The target was the outer-membrane lipoprotein carrier protein of Shewanella sp.

Target sequence: DDAKQLRETLNGTESLKADFKQTVTDINKKVIQTGAGVFALAHPNQFYWHLTAPDESQIVADGKDLWIYNPFAEEVVIMDFAEAINASPIALLVHRDDATWSQYSVAKKQDCYEIKPKATDAGISSVNVCFNKGTLNKFNVLDDKGNQSQFDLSNQHSISAADKALFKFVLPENVDVDDQRLKSQ

Starting minibinder sequence: MKRIYISSSFFRFFYSFYYKSLKRNDGDDEDRYVLVDEDGKEAEVTSSFFHQMIFISFLLALLQ

Predicted complex (target, then binder):
Amino acid sequence: DDAKQLRETLNGTESLKADFKQTVTDINKKVIQTGAGVFALAHPNQFYWHLTAPDESQIVADGKDLWIYNPFAEEVVIMDFAEAINASPIALLVHRDDATWSQYSVAKKQDCYEIKPKATDAGISSVNVCFNKGTLNKFNVLDDKGNQSQFDLSNQHSISAADKALFKFVLPENVDVDDQRLKSQ
Amino acid sequence: MKRIYISSSFFRFFYSFYYKSLKRNDGDDEDRYVLVDEDGKEAEVTSSFFHQMIFISFLLALLQ
């Protein structure tokens, strides 16, 4: 079925780096905000997110620790990576068991999967995930106020040897550090 | 204003990320949501950030 096919496709991604553009539209299809950035991910537990517009921010995970850097605020927050990944507002994306997946409907349409929660409690009406030749290409969120974000990916490729540096956070000069790992113990 | 109930772990992760960023873009016309954790802590977020949270959560799930 379509949900099973989506689960298999998601499990097949070993690494990915891409540029993204975010376009936010309201219920009348008017563009109300745009964003842009880069992300990278690789097993095991390595993640990079760099929002460059409209605000700059970064998330870096090296497999154990996770850094959140806000240049404007001149602050770095440090967290355990495991704490971050257990905190998804869409349980289907984090928990791959049959009971969790039964709470969502999944329908494949061409190269895209539409995911709808059966209950209306997360503020999201639907998510659409599209692939191009097996590689993630687009991600769309429709919220329950009718606002929508289209994330368009470009320059997708696997993580090269040079790309591995993205998963190593270098602490900038003159930042305040908030190490939350001690609080989570 | 729509209230979205989330776990305290999720609130902590994204509140650190969002709150600091918001101070730069004060006054935009986006719709807003209120995130509420299990302890009743609240944070107001824009639609664009809320959608970024969903996308980031999806990307992190690829590592599971």
């Amino acid at each position: 079925d379509d949900a099973k096919q989506l689960r298999e496709t998601l499990n097949g991604t070993e690494s990915l780096k891409a540029d993204f553009k975010q376009t936010v539209t309201d219920i009348n299809k008017k563009v109300i905000q745009t964003g842009a950035g880069v992300f990278a991910l690789a097993h095991p537990n390595q993640f990079y997110w760099h929002l460059t517009a409209p605000d700059e921010s970064q998330i870096v995970a090296d497999g154990k620790d996770l850094w959140i850097y806000n240049p404007f605020a001149e602050e770095v927050v440090i967290m355990d990576f495991a704490e971050a990944i257990n905190a998804s507002p869409i349980a289907l994306l984090v928990h791959r068991d049959d009971a969790t997946w039964s709470q969502y409907s999944v329908a494949k349409k061409q190269d895209c999967y539409e995911i709808k929660p059966k209950a209306t409690d997360a503020g999201i009406s639907s998510v659409n995930v599209c692939f191009n030749k097996g590689t993630l290409n687009k991600f769309n969120v429709l919220d329950d106020k009718g606002n929508q974000s289209q994330f368009d990916l470009s320059n997708q490729h696997s993580i090269s040897a040079a790309d591995k540096a993205l998963f190593k956070f270098v602490l900038p000069e003159n930042v305040d550090v908030d190490d939350q790992r001690l609080k989570s113990q | 204003m729509k209230r979205i109930y989330i776990s305290s772990s999720f609130f902590r992760f994204f509140y650190s990320f969002y709150y600091k960023s918001l101070k730069r873009n004060d006054g935009d016309d986006e719709d807003r949501y209120v995130l509420v954790d299990e302890d009743g802590k609240e944070a107001e977020v824009t639609s664009s950030f809320f959608h970024q949270m969903i996308f980031i959560s999806f990307l992190l799930a690829l590592l599971q």

All structures, and all judgments of whether binding rose, fell or held, were computed rather than measured.

## Step 1: I56W

The I56W variant was predicted to bind about as well as the starting sequence, which remained the working design. In the binder's second helix, Ile56 lay against target Phe47 and Trp49. Tryptophan retained only Trp49, so its extra surface found no new partner.

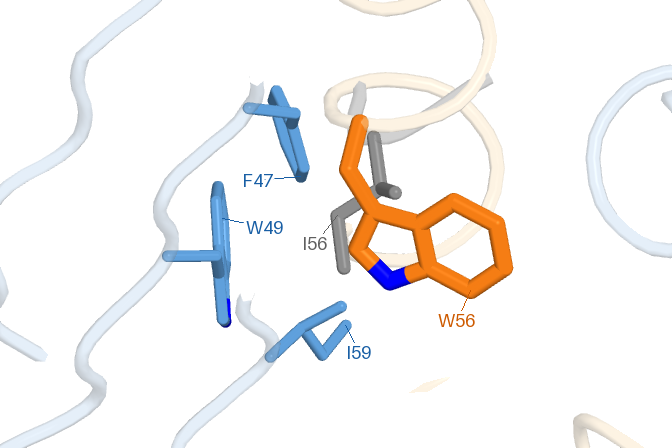
I56W near target Phe47, Trp49 and Ile59, with the old side chain gray, the new one orange and target residues blue. These views use one predicted model apiece and draw its polar contacts as dashes; only those that persist from model to model count as bonds in the text.

## Step 2: S21T, Y33D, L59W

Carrying S21T, Y33D and L59W, the binder was predicted to bind less readily, and the set was dropped. Binder Tyr33 had hydrogen-bonded to target Asp143; aspartate placed a like charge there, although it paired with target Lys145. Binder Trp59 exchanged target Trp49 for Leu16 and Leu136, while binder Thr21 stayed beside target Asn70. Repulsion or crowding could have been responsible.

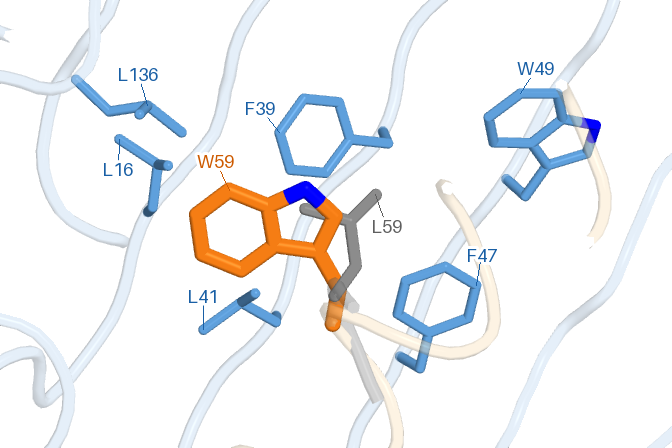
L59W among target Leu16, Phe39, Leu41, Phe47, Trp49 and Leu136.

## Step 3: S16A, F17Y, Y19R

According to the model, S16A, F17Y and Y19R likely enhanced binding, and these first-helix substitutions entered the working design. Binder Tyr17 added a hydrogen bond to target Trp49 while keeping most of phenylalanine's contacts. Binder Ala16 lost serine's hydrogen bonds but still met target Val77, and binder Arg19 had no consistent partner. Their individual contributions were unresolved.

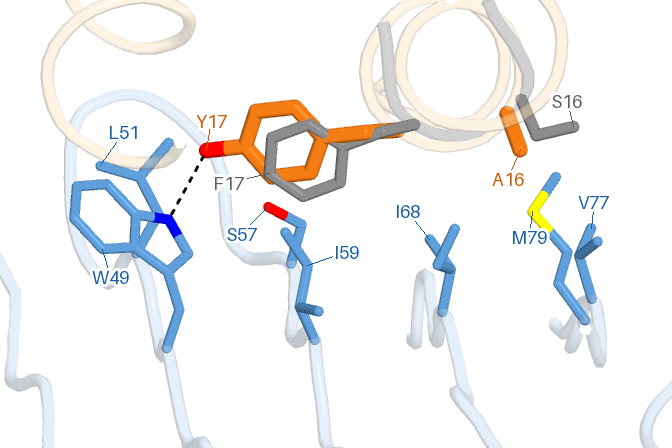
F17Y and S16A near target Trp49, Ser57, Ile59, Ile68 and Val77.

## Step 4: Y17F

Binding of the Y17F variant was predicted to be slightly impaired, so tyrosine stayed. Phenylalanine still touched target Trp49, Ser57 and Ile59 and added Ile68, but lacked the hydrogen bond to Trp49. This isolated reversal suggested a modest benefit from the hydroxyl group.

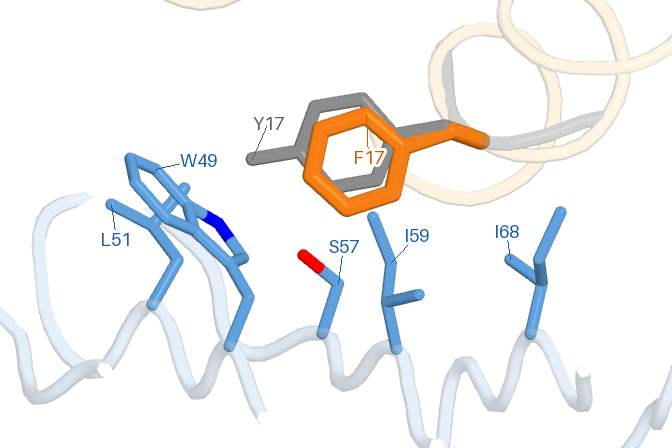
Y17F near target Trp49, Ser57, Ile59 and Ile68.

## Step 5: L22K, D31L, I56W

With L22K, D31L and I56W, the binder was expected to engage the target less readily, and none was kept. Binder Leu31 lost aspartate's hydrogen bond to target Asn147, binder Trp56 met target Trp49 and Ile59, and binder position 22 remained unengaged. The binder also shifted. Since I56W alone had been neutral, the other substitutions or the combination probably caused the decline.

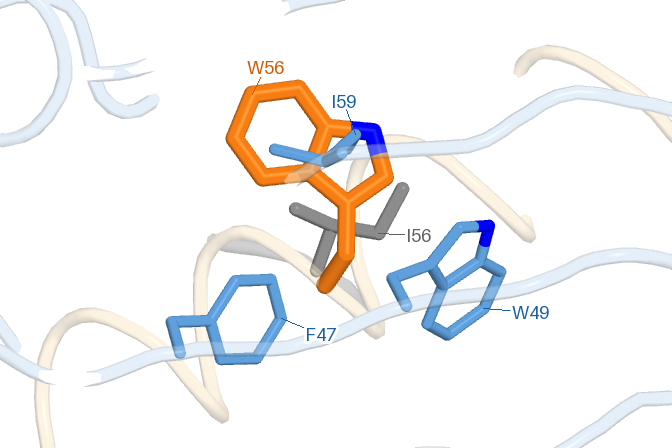
I56W beside target Phe47, Trp49 and Ile59.

## Step 6: L59Y

The model indicated that L59Y likely diminished binding, and leucine was retained. Leu59, in the binder's second helix, sat among target Phe39, Leu41, Phe47 and Trp49. Tyrosine left the latter two for target Leu16 and Leu136, suggesting that a bulky ring fitted this hydrophobic pocket poorly.

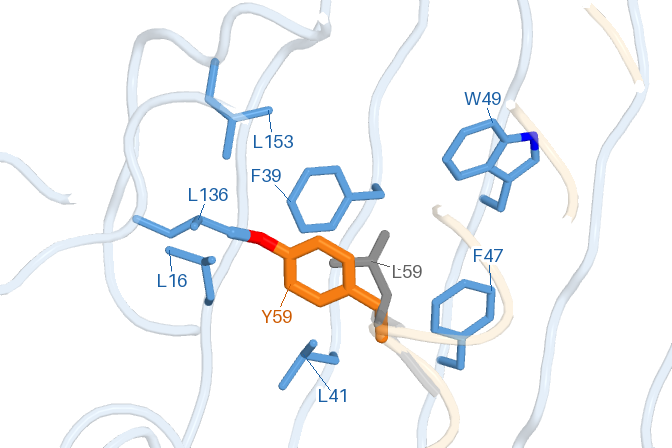
L59Y among target Leu16, Phe39, Leu41, Phe47, Trp49 and Leu136.

## Step 7: R12L, I54L, L59F

The R12L, I54L and L59F variant had slightly impaired predicted binding and was set aside. Binder Leu12 could not reproduce arginine's salt bridge to target Glu83, and binder Leu54 lost target Ile124 and Phe139. Binder Phe59, like the earlier aromatics there, gave up target Trp49. Any of these could have contributed.

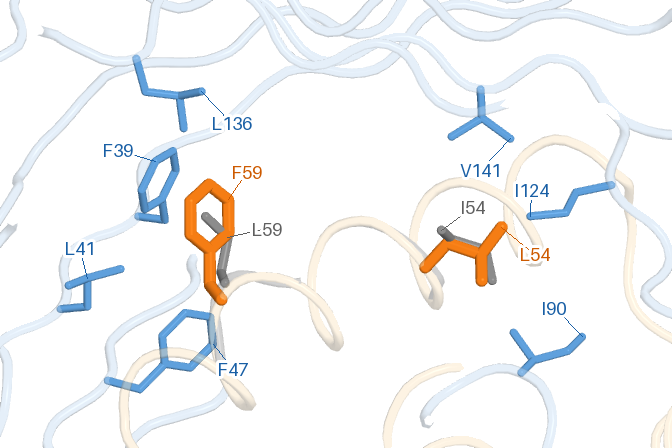
I54L and L59F near target Phe39, Leu41, Phe47, Ile90, Leu136 and Val141.

## Step 8: S7V

With S7V, the binder was predicted to bind far less readily, so serine stayed. This loop residue had only grazed target Ala87; valine instead brushed target Val77, Asp178 and Gln180. The binder moved, breaking the salt bridge from its Lys2 to target Asp144. Serine's slight contact did not explain so large an effect.

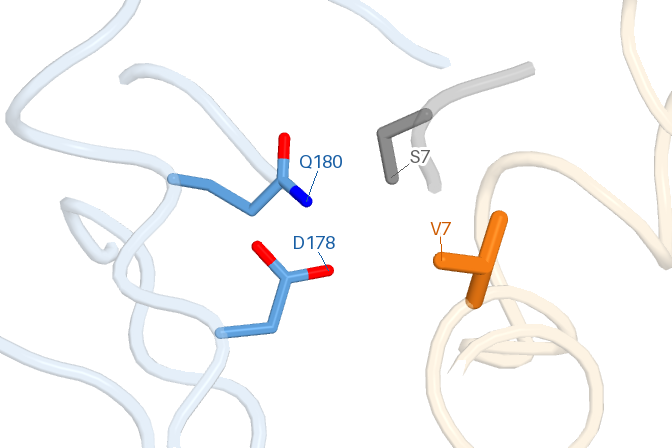
S7V near target Asp178 and Gln180, with the old binder superimposed on the new pose.

## Step 9: Y17F, K20R, F50L

In the model, Y17F, K20R and F50L likely diminished binding, and all were discarded. Binder Phe17 lost target Trp49 and Ile59, while binder Leu50 kept target Ile124 but not Gly123. Binder Arg20 preserved the salt bridge to target Glu75. The reversal at position 17 plausibly accounted for part of the loss.

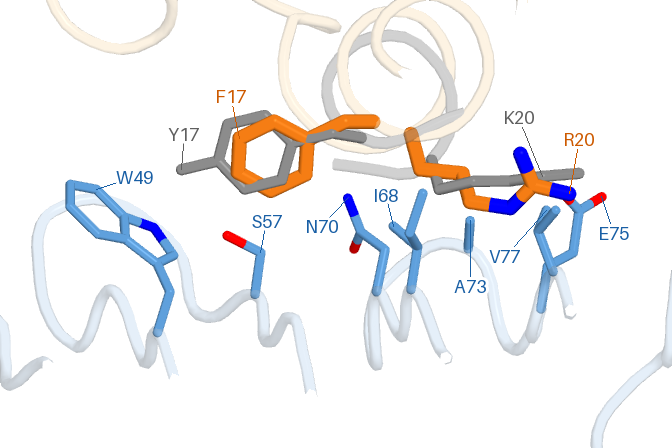
Y17F and K20R near target Trp49, Ser57, Ile68, Asn70 and Glu75.

## Step 10: A16S, R19Y, D28K

Predicted binding of the A16S, R19Y and D28K variant was essentially unchanged, and the working design stood. Binder Ser16 kept target Val77 and added Ile68, while binder positions 19 and 28 had no lasting contacts before or after. Undoing two substitutions from step 3 without evident cost again pointed to the binder's Tyr17.

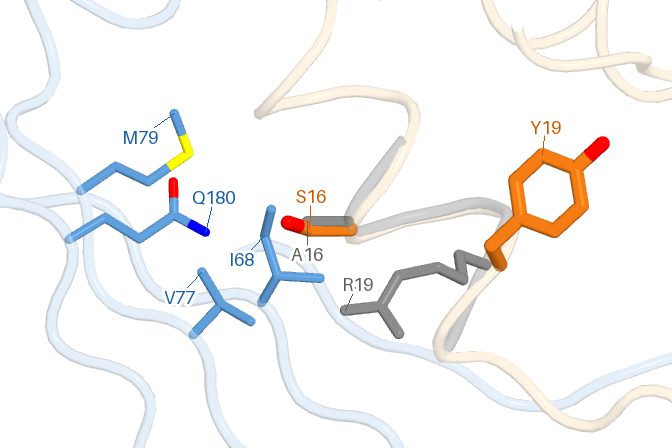
A16S and R19Y with target Ile68, Val77, Met79 and Gln180.

## Step 11: Y17L, S57W, L59N

Bearing Y17L, S57W and L59N, the binder was expected to bind much as before, and none was adopted. Binder Leu17 and Asn59 both lost target Trp49. Binder Trp57 traded a hydrogen bond to target Ser88 for contact with target Ala84, Ile85, Ser88 and Ala91, which may have offset those losses.

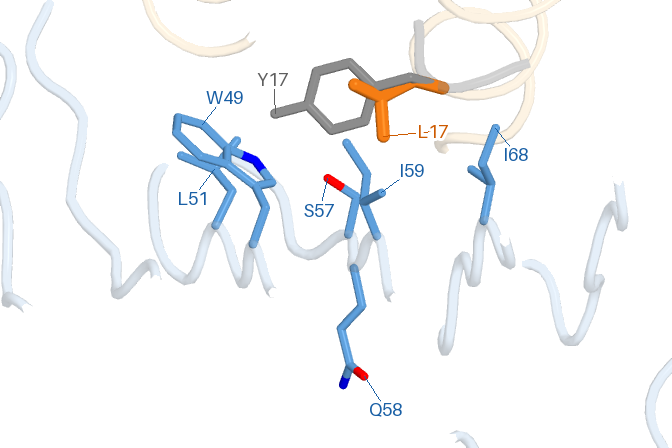
Y17L near target Trp49, Ser57, Ile59 and Ile68.

## Step 12: L60W

By the model's estimate, L60W likely enhanced binding slightly, and it joined the working design. Near the end of the binder's second helix, tryptophan kept leucine's contacts with target Phe47, Phe81 and Ile85 and also reached Ala84. The larger side chain probably filled this nonpolar region more completely.

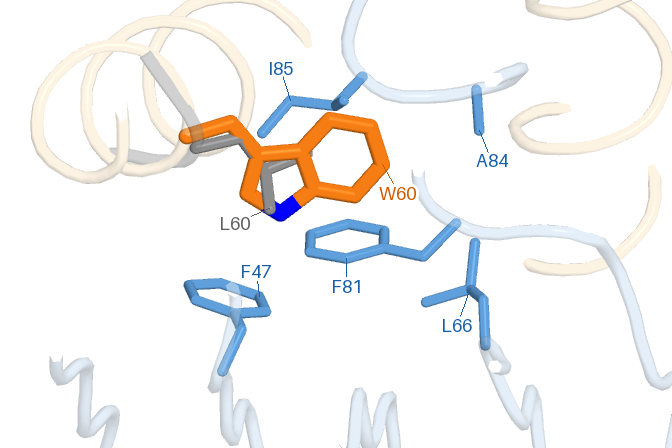
L60W among target Phe47, Leu66, Phe81, Ala84 and Ile85.

## Step 13: R19Y, Q52E, S57I

For the R19Y, Q52E and S57I variant, computed binding was about the same, and the set was not kept. Binder Tyr19 lost the salt bridge that arginine had by then formed with target Glu75. Binder Glu52 hydrogen-bonded to target Trp49 instead of Gln22, and binder Ile57 left target Ser88 to rest against Pro89 and Ile90. These exchanges may have balanced.

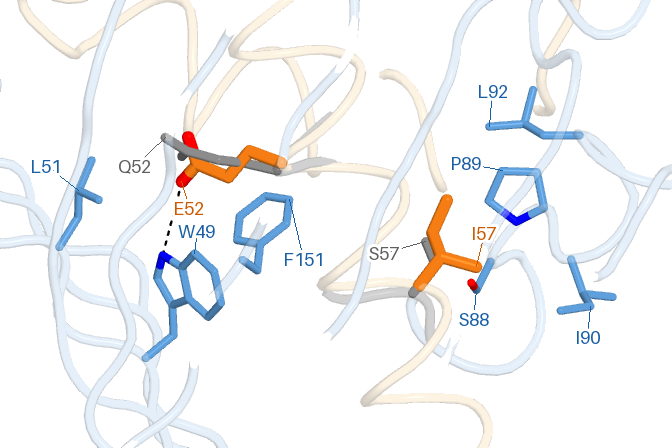
Q52E and S57I near target Trp49, Leu51, Ser88, Pro89, Ile90 and Phe151.

## Step 14: Y5R, K20P, S21K

With Y5R, K20P and S21K, the binder was predicted to bind slightly more readily, and all three were carried forward. Binder Lys21, replacing a then unengaged serine, reached target Asp55 and hydrogen-bonded to target Ser57 and Asn70, plausibly suiting this polar patch. Binder Pro20 rested on target Asn70 and Ala73, where lysine had only skimmed Ala73. Binder position 5 had no regular partner. No substitution could be credited alone.

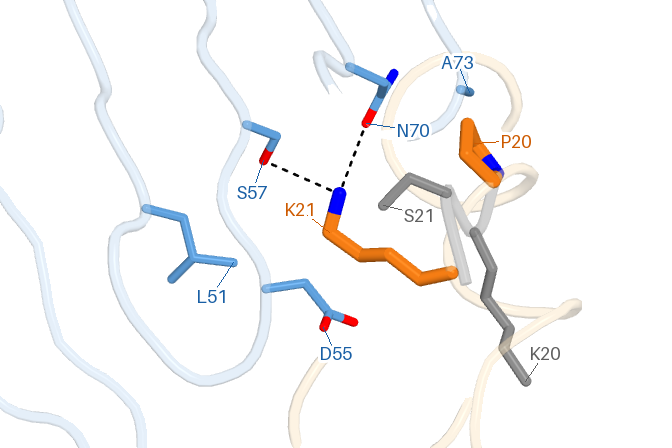
S21K and K20P near target Asp55, Ser57, Asn70 and Ala73, with the old binder superimposed on the new pose.

## Step 15: I6V, S57F, W60L

The model suggested that I6V, S57F and W60L likely diminished binding, and they were rejected. Binder Val6 lost target Pro89, and binder Phe57 replaced the hydrogen bond to target Ser88 with packing. Binder Leu60 retained only target Phe47, so reduced hydrophobic coverage probably contributed.

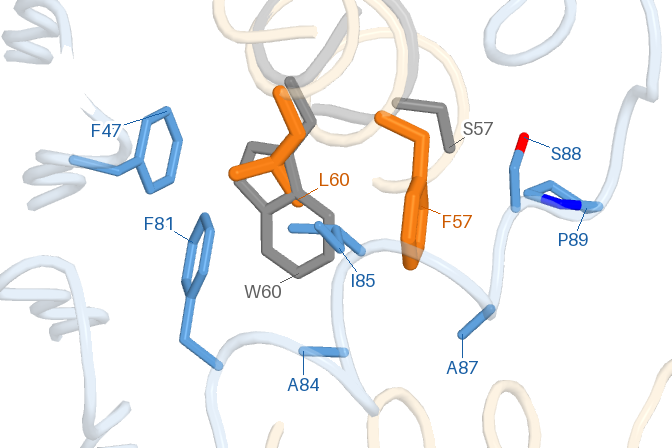
S57F and W60L near target Phe47, Phe81, Ile85, Ser88 and Pro89.

## Step 16: I4V

Modelled binding of the I4V variant was effectively unchanged, and isoleucine stayed. In the binder's first strand, Ile4 had lightly touched target Ala122 and Gly123, whereas valine settled against Ala122. One methylene group appeared to matter little there.

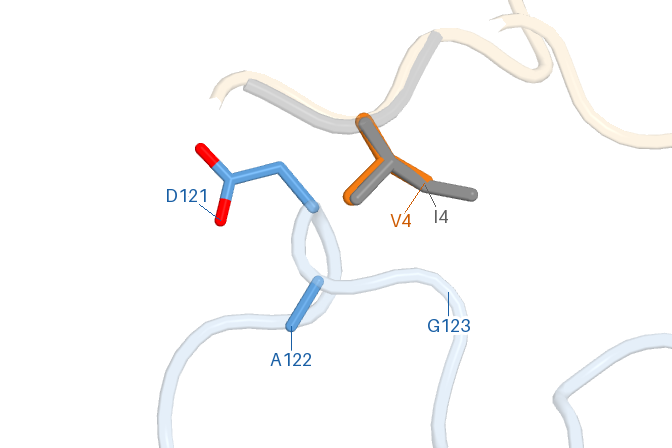
I4V beside target Asp121, Ala122 and Gly123.

## Step 17: F50L, Q52E, W60L

Given F50L, Q52E and W60L, the binder was predicted to bind about as before, leaving the working design in place. Binder Leu50 lost target Gly123, binder Glu52 lost target Gln22 and Phe151, and binder Leu60 kept only target Phe47 and Ile85. The contacts did not explain this tolerance, although tryptophan's advantage had been slight.

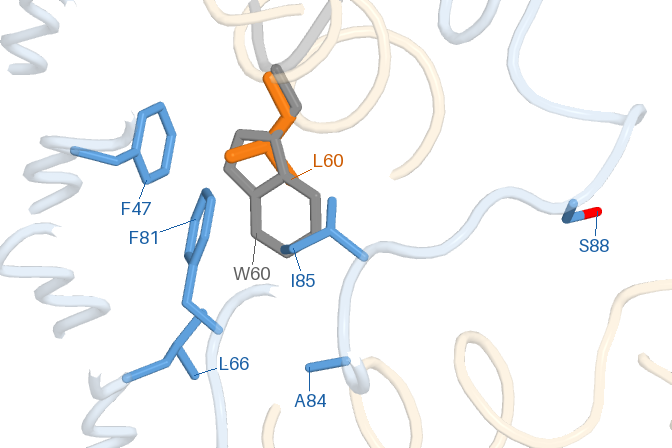
W60L among target Phe47, Leu66, Phe81, Ala84 and Ile85.

## Step 18: D26E

According to the model, D26E likely had no appreciable effect on binding, and it was not retained. Neither acidic side chain at this binder loop position made a persistent target contact, consistent with the result.

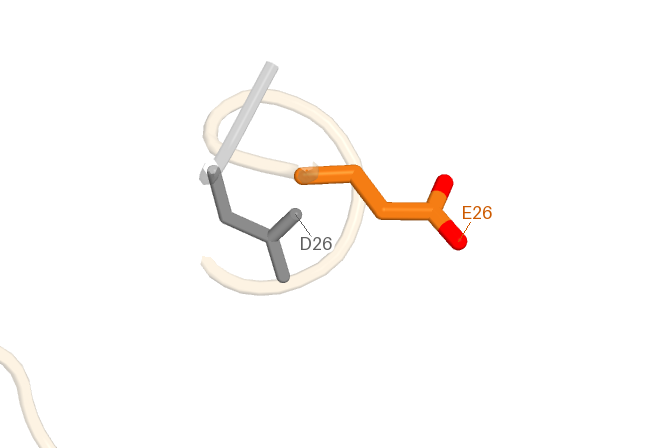
D26E, with no target residue near enough to be drawn.

## Step 19: P20H, I56F, L62Y

Predicted binding of the P20H, I56F and L62Y variant was about unchanged, and none was adopted. Each position kept its partners: binder His20 added a hydrogen bond to target Glu75, while binder Phe56 and Tyr62 reached target Ile59 and Thr13, respectively. Losses elsewhere, including binder His51 against target Phe151, may have cancelled these gains.

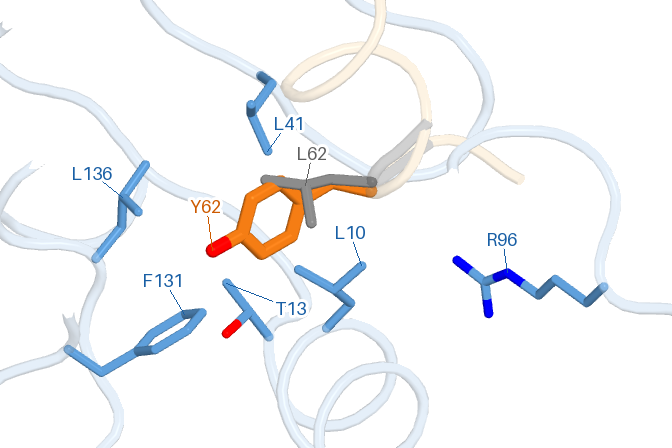
L62Y near target Leu10, Thr13, Leu41, Arg96, Phe131 and Leu136.

## Overall design and interface preferences

The best design, from step 14, carried Y5R, S16A, F17Y, Y19R, K20P, S21K and L60W. It was predicted to bind far better than the starting sequence, with a confidently modelled interface.

Final sequence: MKRIRISSSFFRFFYAYYRPKLKRNDGDDEDRYVLVDEDGKEAEVTSSFFHQMIFISFLWALLQ

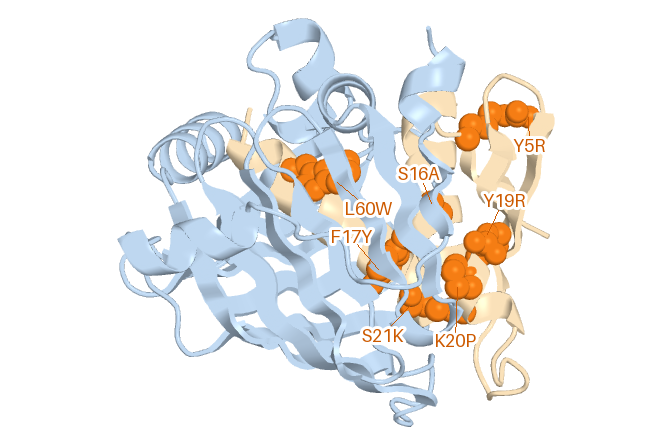
The final complex, with the target pale blue, the binder pale orange and side chains differing from the start as orange spheres.

The predictions favored a hydrophobic second helix, with binder Ile54, Phe55, Ile56, Phe58, Leu59, Leu62 and Leu63 against a target surface including Phe39, Leu41, Phe47, Trp49 and Phe139. Leucine suited binder position 59, tryptophan had a slight edge at 60, and 56 tolerated aromatics. Binder Tyr33 and His51 supplied hydrogen bonds to target Asp143. The roles of binder His51, Phe55, Phe58 and Leu63 were inferred from contacts alone.

In the first helix, binder Phe13, also unvaried, covered target Ile59, Leu66 and Ile68. The predictions modestly favored tyrosine at binder position 17, hydrogen-bonded to target Trp49, and a combination that placed binder Pro20 and Lys21 beside target Asn70. They disfavored valine at binder position 7 most strongly, along with variants bearing aromatics at 59 and combinations that put an acid beside target Asp143 or removed binder Asp31's hydrogen bond to target Asn147.